Researcher: The target is a RelE/ParE family toxin from a type II toxin-antitoxin system in Chitinophagaceae: MAHTIVITPFAHNDEYEAYTWYEEQRIGLGEELLKELETAYQKISNNPEHYSFIDERKELRDFLIHRFPYLVVYRINGNTVEIIAVHHGKKHPSKKHGDKK

The starting binder is a nanobody: QVQLQESGGGLVQAGGSLRLSCAASGYTISDRTMGWYRQAPGKEREFVAAIRRSGILLYADSVKGRFTISRDNAKNTVYLQMNSLKPEDTAVYYCAAGNPRFLINPYWGQGTQVTVSS

Predicted starting complex, target first:
């Protein structure tokens, strides 16, 4: 059974920033990124517990999308998957979420 | 040519509920991001909620947990269920129709007034 996906305003902004950056590199490349993100969200929605935790408190999980160096960070809240960030993979995942910015 | 017609607004007591509808004509909503915005007197129009063609949902922090956006593609209609209404929810509510991915340069409806009395 698929979970409902809710994306936070922060993660939505992450998507838009990534989209615009790739469009500036090559027209249409940002669209390809969004397509891979949609595929990733669908996989997470179908089996959100399949992917490993990234934090010691076992609240956050990530998913590396296909082709692009981006991680989808999410958590499960009942029948809802909340997408909380879309990060470029060069950032250390535990540093982003474990350090309390 | 494109028309978005909101309905369902009105006067309601705090703690109450309303369901807004937005019927589209001249425009098929099934491949679009649809959303709701609101504007209170003397304030800028602010984002409330959106639903992407894929079914992904977005909510402003101020309404998360109280409002639910949904769509019925067969009726070419988008809905906003507003529960646990507060006086600060008082505003004109506008339906917005964007492109498939984002609410950039959307088509706007005429708006429907929601008034929440204390």
């Amino acid at each position: 059974m698929a979970h409902t996906i809710v994306i936070t305003p922060f993660a939505h902004n992450d998507e838009y920033e990534a989209y615009t950056w790739y469009e500036e590199q090559r027209i249409g490349l940002g669209e390809e990124l969004l397509k891979e993100l949609e595929t990733a969200y669908q996989k997470i929605s179908n089996n959100p517990e399949h992917y490993s935790f990234i934090d010691e408190r076992k609240e956050l999980r990530d998913f590396l999308i296909h082709r692009f160096p981006y991680l989808v960070v999410y958590r499960i809240n009942g029948n809802t998957v909340e997408i909380i960030a879309v990060h470029h993979g060069k950032k250390h995942p535990s540093k982003k979420h474990g350090d309390k910015k | 040519q494109v028309q978005l017609q909101e309905s369902g607004g009105g006067l309601v007591q705090a703690g109450g509920s309303l369901r807004l509808s937005c019927a589209a004509s001249g425009y098929t909503i099934s491949d679009r991001t649809m959303g709701w915005y609101r504007q209170a007197p003397g304030k800028e129009r602010e984002f409330v909620a959106a639903i992407r063609r894929s079914g992904i949902l977005l909510y402003a922090d101020s309404v998360k947990g109280r409002f639910t956006i949904s769509r019925d593609n067969a009726k070419n209609t988008v809905y906003l269920q507003m529960n646990s209404l507060k006086p600060e929810d008082t505003a004109v509510y506008y339906c917005a129709a964007g492109n498939p991915r984002f609410l950039i340069n959307p088509y706007w409806g005429q708006g429907t007034q929601v008034t929440v009395s204390s």

Where do they meet?

Modeller: The site spans the target's strand residues Thr4 to Ile7 and Glu82, loop residue Thr8, and a helical surface including His12, Glu15, Tyr16, Tyr19, Leu34, Glu38 and Tyr41. The binder's CDR2 loop runs alongside the strand, and CDR3 lies against the helices. Numbering is sequential along each chain, not by an antibody scheme. All structures and outcomes here are computed predictions rather than measurements, and real binding may differ.

Researcher: What does I56G do in CDR2?

Modeller: The modelled interaction gets much weaker. The binder's Ile56 rests against the target's Ile5, Ile7 and Tyr41, whereas the glycine candidate cannot be placed reliably. Removing the side chain probably uncovers this hydrophobic patch and loosens the loop. The starting design remains the running best.

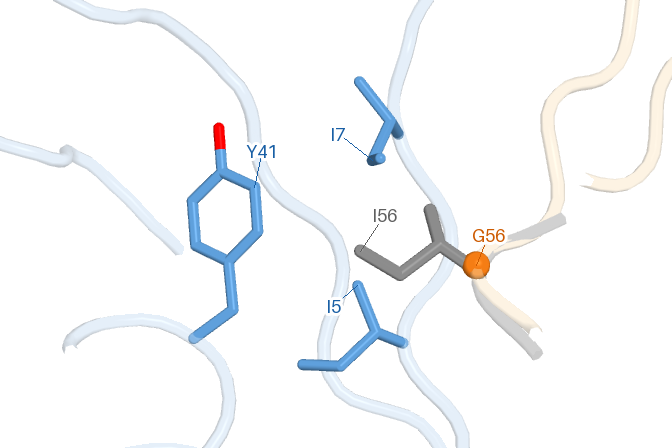
I56G beside the target's Ile5, Ile7 and Tyr41, with the old side chain gray, the new residue orange and target residues blue. Each close-up shows one of several predicted models, with close polar atoms joined by dashes; the text counts only contacts that most of the models share.

Researcher: And I56V at the same position?

Modeller: That candidate is a better predicted binder and becomes the running best. Valine keeps the contacts with the target's Ile5 and Ile7 but gives up Tyr41. A smaller branched hydrophobe may fit more comfortably, though the contacts alone don't explain the gain.

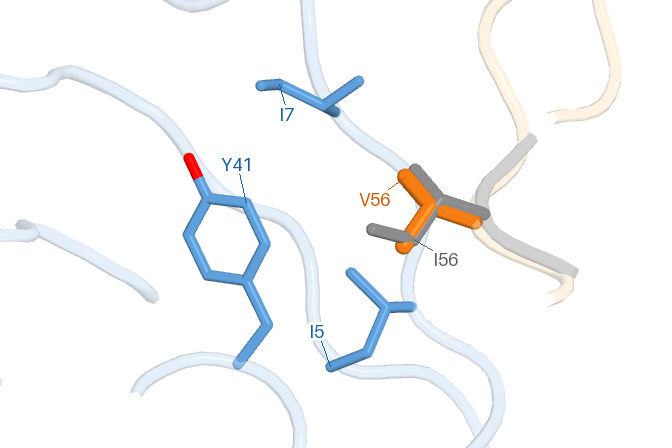
I56V with the target's Ile5, Ile7 and Tyr41.

Researcher: With Val56 in the binder, how does the neighbouring mutation L57S fare?

Modeller: It is predicted to be harmful, so leucine stays. The binder's Leu57 makes backbone hydrogen bonds with the target's Ile5 and Ile7, while its side chain covers Thr4 and Val6. Serine keeps only the backbone pairing. The binder's Tyr59 gains contact with the target's Val6, apparently without making up the loss.

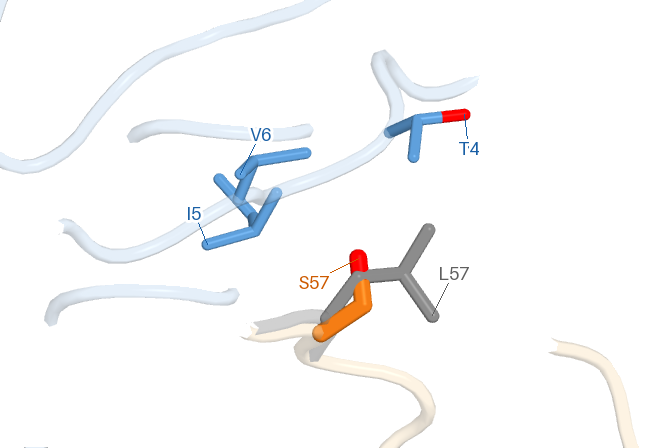
L57S with the target's Thr4, Ile5 and Val6.

Researcher: What about L58S, one step along CDR2?

Modeller: This is a poorer predicted binder, and the mutation is dropped. The binder's Leu58 sits against the target's Ile7 and His12, bridging strand and helix. Serine only grazes Ile7 and is probably too short and polar to fill that junction.

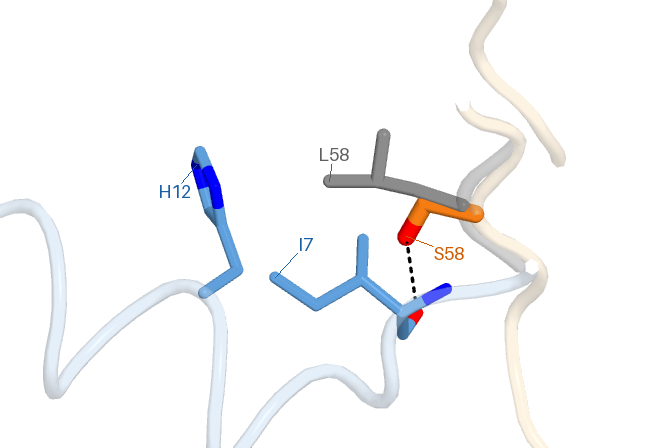
L58S with the target's Ile7 and His12.

Researcher: What happens with R52K, also in CDR2?

Modeller: It is predicted to be neutral. Like arginine, lysine hydrogen-bonds to the target's His12 and forms a salt bridge with Glu15, suggesting that either long, positive side chain can serve. The binder's Tyr59 also picks up the target's Val6. With no clear gain, the running best keeps Arg52.

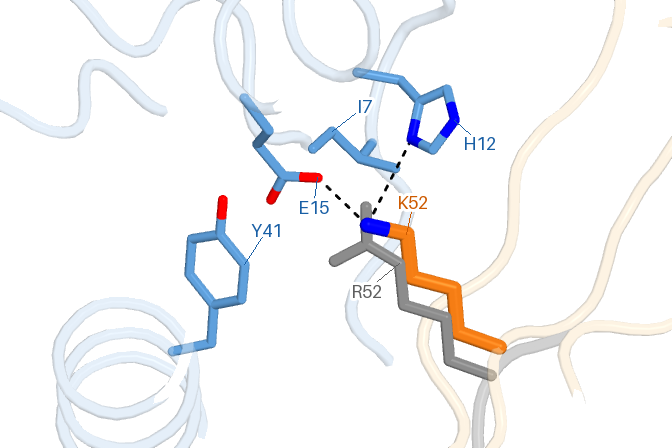
R52K with the target's Ile7, His12, Glu15 and Tyr41.

Researcher: How does L57V compare with the running best?

Modeller: The modelled interaction gets weaker, so the binder retains Leu57. Valine preserves the backbone bonds to the target's Ile5 and Ile7 and still meets Val6, but loses Thr4. Being hydrophobic seems insufficient here without leucine's reach across the strand.

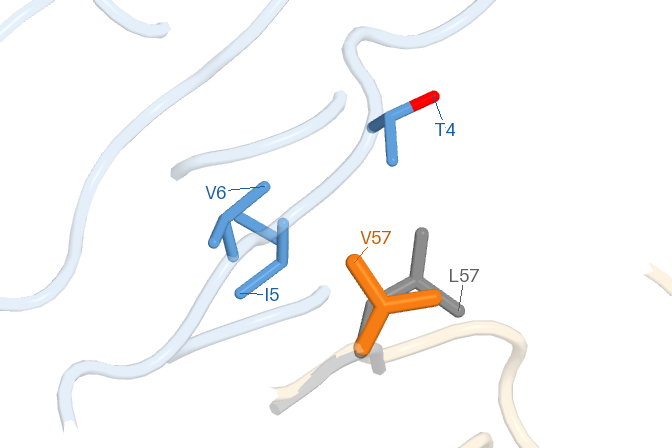
L57V with the target's Thr4, Ile5 and Val6.

Researcher: Over in CDR3, what does I104Q do?

Modeller: It is predicted to be harmless, but brings no advantage and isn't carried forward. The binder's Ile104 leans on the target's Tyr16, which glutamine only brushes. That contact probably contributes little.

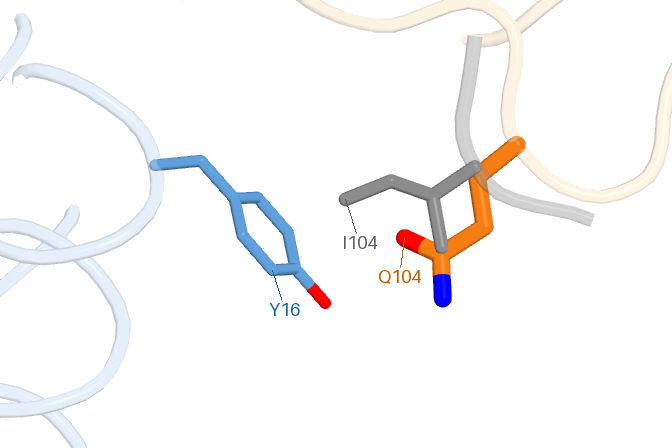
I104Q with the target's Tyr16.

Researcher: And F102Y in the same loop?

Modeller: That mutation is predicted to be strongly deleterious. In the running best, Phe102 nestles among the target's His12, Glu15, Tyr16, Tyr19 and Leu34. Tyrosine holds on to just His12 and Leu34. Its added hydroxyl needs room and a hydrogen-bond partner, so it may prevent the ring from seating. Phenylalanine stays.

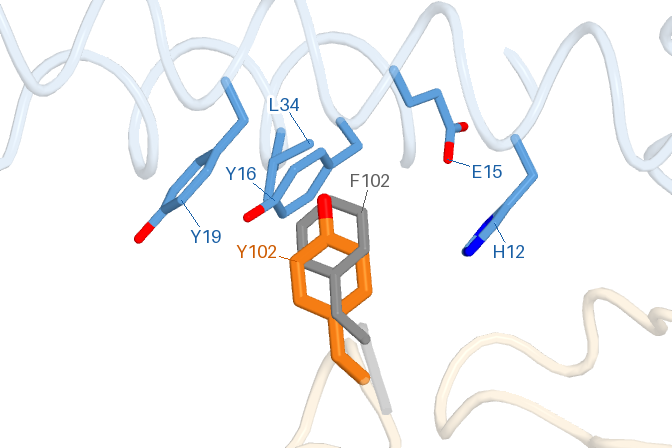
F102Y with the target's His12, Glu15, Tyr16, Tyr19 and Leu34.

Researcher: Back in CDR2, what comes of R52H?

Modeller: A much poorer predicted binder, which is set aside. The binder's Arg52 bonds with the target's His12 and Glu15, but with histidine no dependable arrangement of the complex emerges. Histidine is shorter than arginine or lysine and mostly uncharged at neutral pH, so it probably cannot sustain the salt bridge.

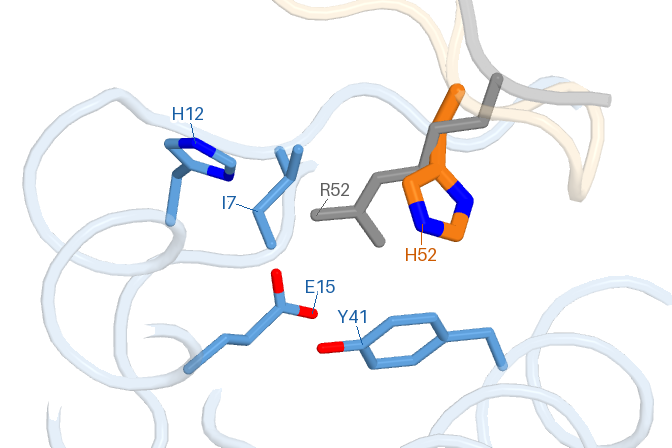
R52H laid onto the earlier design's pose, with the target's Ile7, His12, Glu15 and Tyr41.

Researcher: How does the CDR2 mutation Y59H turn out?

Modeller: The modelled interaction gets much weaker, and tyrosine is retained. The binder's Tyr59 only skims the target's Val6, Ile7 and Pro9, and histidine skims Pro9 alone. Such faint contacts don't explain so large an effect. Tyrosine might help support the binder's own structure.

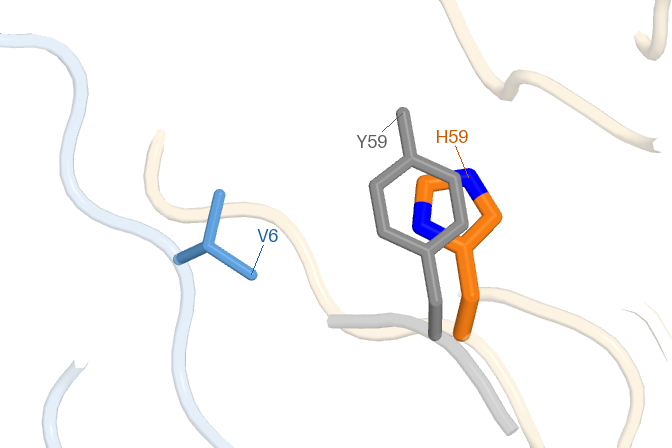
Y59H with the target's Val6.

Researcher: What about R101I in CDR3?

Modeller: It is predicted to be beneficial and joins Val56 in the running best. The binder's Arg101 forms salt bridges with the target's Glu31 and Glu38 and lies against Leu34. Isoleucine gives up those bridges and packs against Leu34 and Glu38. Meanwhile, the target's Glu38 gains a salt bridge from the binder's Arg52 and a hydrogen bond from its Ser54. Exposed salt bridges compete with water, so a compact hydrophobe may be worth more here, especially if CDR2 can satisfy the neighbouring acid.

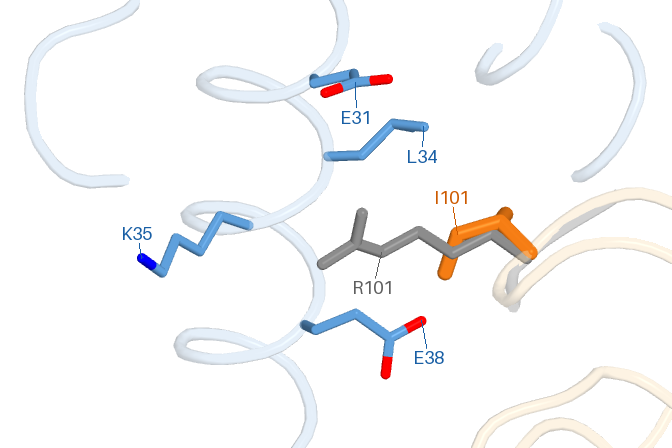
R101I with the target's Glu31, Leu34, Lys35 and Glu38.

Researcher: On that background, what does V56Q do in CDR2?

Modeller: It is predicted to be very harmful, so valine stays. Glutamine keeps the target's Ile5 and Ile7 and adds Tyr41. However, the binder's Arg52 loses its bridge to the target's Glu38, and the binder's Leu58 loses contact with the target's Thr8 and Pro9. A longer, polar side chain on this hydrophobic patch may disturb its neighbours even while touching more of the target itself.

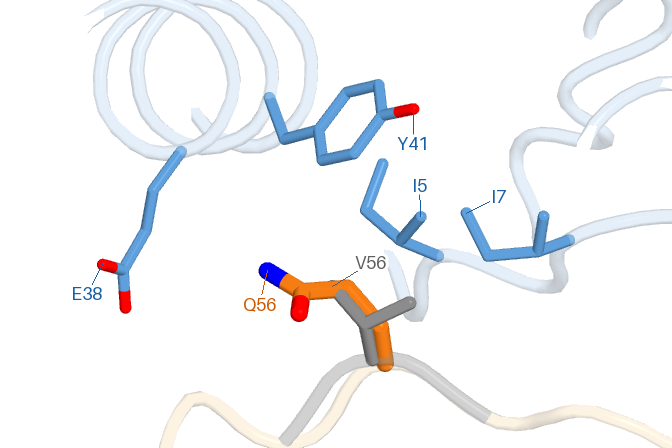
V56Q with the target's Ile5, Ile7, Glu38 and Tyr41.

Researcher: And L57A next door?

Modeller: The candidate is a far poorer predicted binder and is discarded. Backbone pairing with the target's Ile5 and Ile7 survives, but leucine's contacts with Thr4 and Val6 disappear. The binder's Ile101 also loses the target's Glu38. Together with serine and valine, alanine suggests that the paired strands need a substantial side chain lying across them.

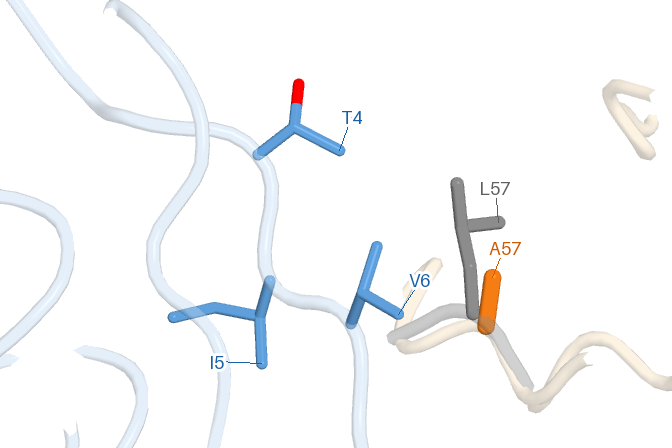
L57A with the target's Thr4, Ile5 and Val6.

Researcher: What happens with P100N in CDR3?

Modeller: The modelled interaction gets much stronger, making this candidate the running best. Neither proline nor asparagine makes a lasting contact with the target. Elsewhere, the binder's Phe102 gains contact with the target's Glu15, while its Arg52 and Ile101 lose the target's Glu38 and its Ile104 eases off the target's Tyr16. Those shifts don't account for the size of the gain. Proline restricts the backbone, so replacing it may let CDR3 adopt a more suitable shape.

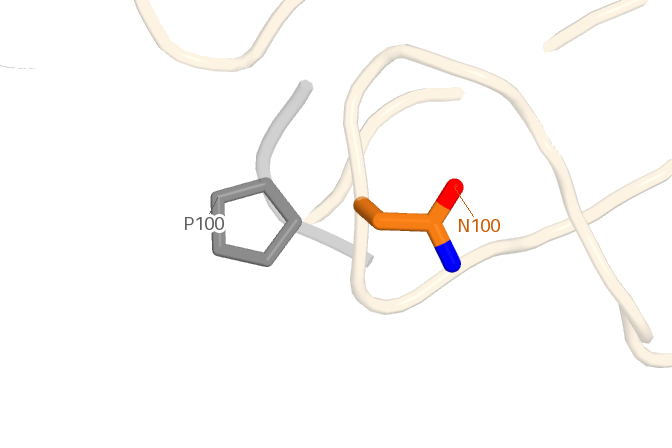
P100N, with no target residue close enough to be drawn.

Researcher: With Asn100 in the binder, how does F102Q fare?

Modeller: It is predicted to be highly deleterious and isn't kept. Of the target pocket formed by His12, Glu15, Tyr16, Tyr19 and Leu34, glutamine contacts only Tyr16. A flexible polar amide seems a poor substitute for phenylalanine's broad nonpolar face.

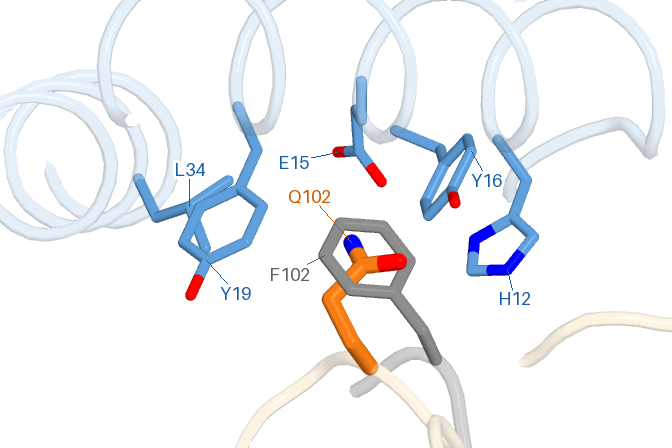
F102Q with the target's His12, Glu15, Tyr16, Tyr19 and Leu34.

Researcher: What does I104Q do in this version of CDR3?

Modeller: The modelled interaction is essentially unchanged, as is the running best. Isoleucine and glutamine now both make only glancing contact with the target's Tyr16. Tolerance on both backgrounds suggests that this binder position is peripheral.

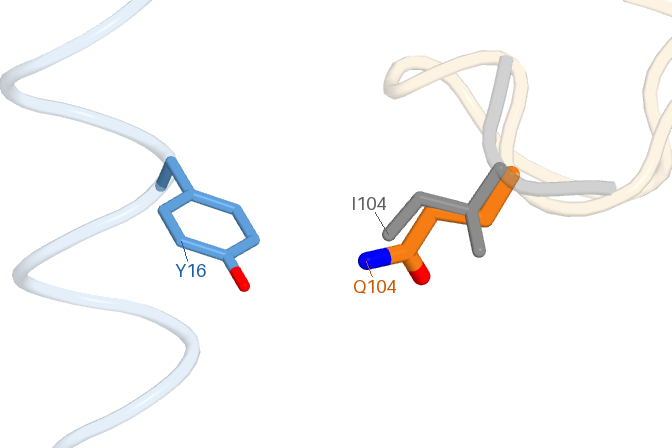
I104Q beside the target's Tyr16.

Researcher: How about I101Y in that loop?

Modeller: This candidate is a poorer predicted binder, so isoleucine stays. Tyrosine keeps the target's Leu34 and adds Glu38. The binder's Arg52 and Ile104 regain the target's Glu38 and Tyr16, respectively, but its Tyr59 loses the target's Val6 and its Phe102 loses the target's Glu15. The bulky ring may shift the binder, trading useful contacts for less useful ones.

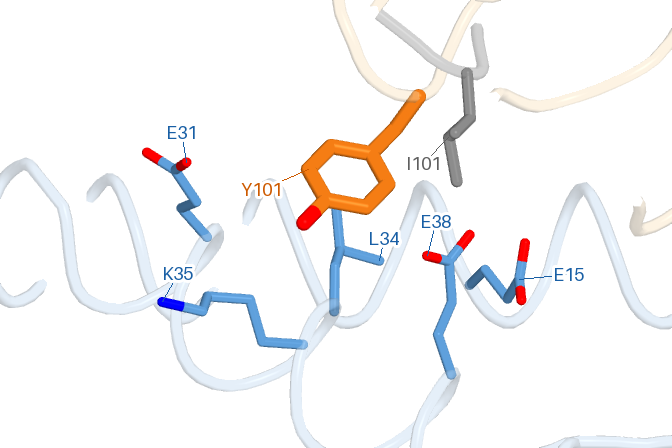
I101Y with the target's Glu15, Glu31, Leu34, Lys35 and Glu38.

Researcher: And F102M beside it?

Modeller: It is predicted to be harmful, and phenylalanine is retained. Methionine reaches the target's His12, Tyr16 and Leu34 but misses Glu15 and Tyr19. New contacts from the binder's Arg52 to the target's Glu38, and from its Val56 to the target's Tyr41, apparently don't compensate. A flexible hydrophobe seems to fill this pocket only partly.

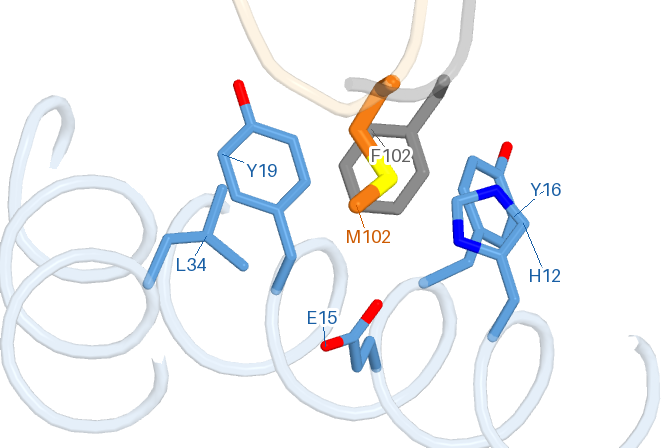
F102M with the target's His12, Glu15, Tyr16, Tyr19 and Leu34.

Researcher: What does R52H do in CDR2 of the present running best?

Modeller: The modelled interaction gets far weaker, so arginine remains. Its bonds to the target's His12 and Glu15 again give way to a complex with no trustworthy placement. The apparent need for length and positive charge persists despite the CDR3 mutations.

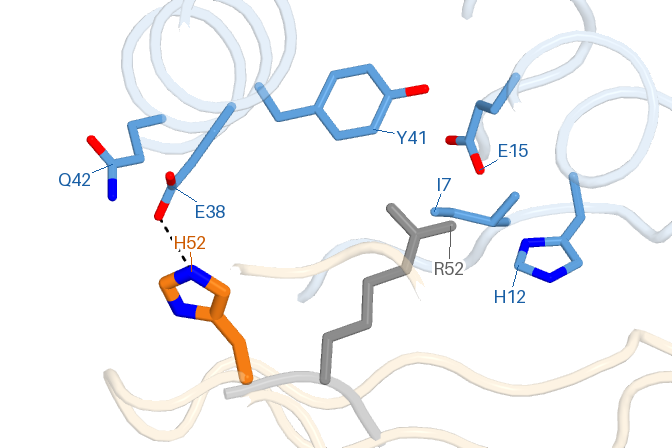
R52H with the target's Ile7, His12, Glu15, Glu38, Tyr41 and Gln42.

Researcher: Which candidate is best overall?

Modeller: The one carrying I56V, P100N and R101I is a much better predicted binder than the start, with a confidently modelled interface. Its sequence is: QVQLQESGGGLVQAGGSLRLSCAASGYTISDRTMGWYRQAPGKEREFVAAIRRSGVLLYADSVKGRFTISRDNAKNTVYLQMNSLKPEDTAVYYCAAGNNIFLINPYWGQGTQVTVSS

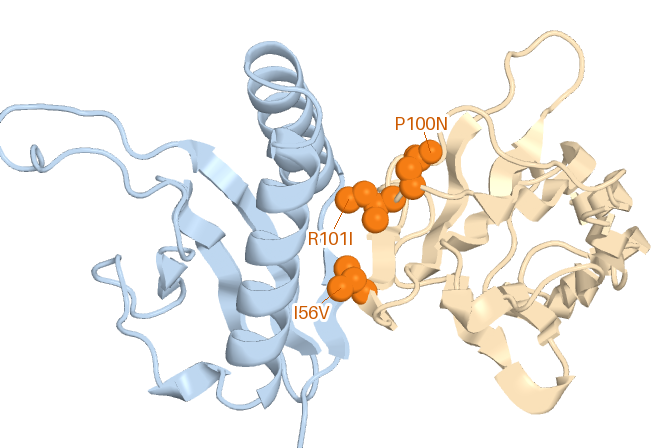
The whole final complex, with the target pale blue, the binder pale orange and the side chains that differ from the start as orange spheres.

Researcher: So what does this target want from a binder?

Modeller: In CDR2, the predictions favor backbone pairing with the target's strand, covered by hydrophobic side chains. The binder's compact Val56 suits the target's Ile5 and Ile7, its Leu57 reaches across the target's Thr4 and Val6, and its Leu58 fills the junction of strand and helix. Binder position 52 needs a long positive side chain, arginine or lysine, for the target's His12 and Glu15. Tyrosine is preferred to histidine at 59, for unclear reasons. The binder's Ser54 and framework Lys64 also bond to the target's Glu38 and Glu82, respectively, though no mutation tests them.

In CDR3, the predictions favor phenylalanine at 102 for the helical pocket, isoleucine at 101 against the target's Leu34, and asparagine over proline at 100, while 104 accepts isoleucine or glutamine. They argue against histidine at 52, glycine or glutamine at 56, shorter side chains at 57, serine at 58, tyrosine at 101, and any of tyrosine, glutamine or methionine at 102.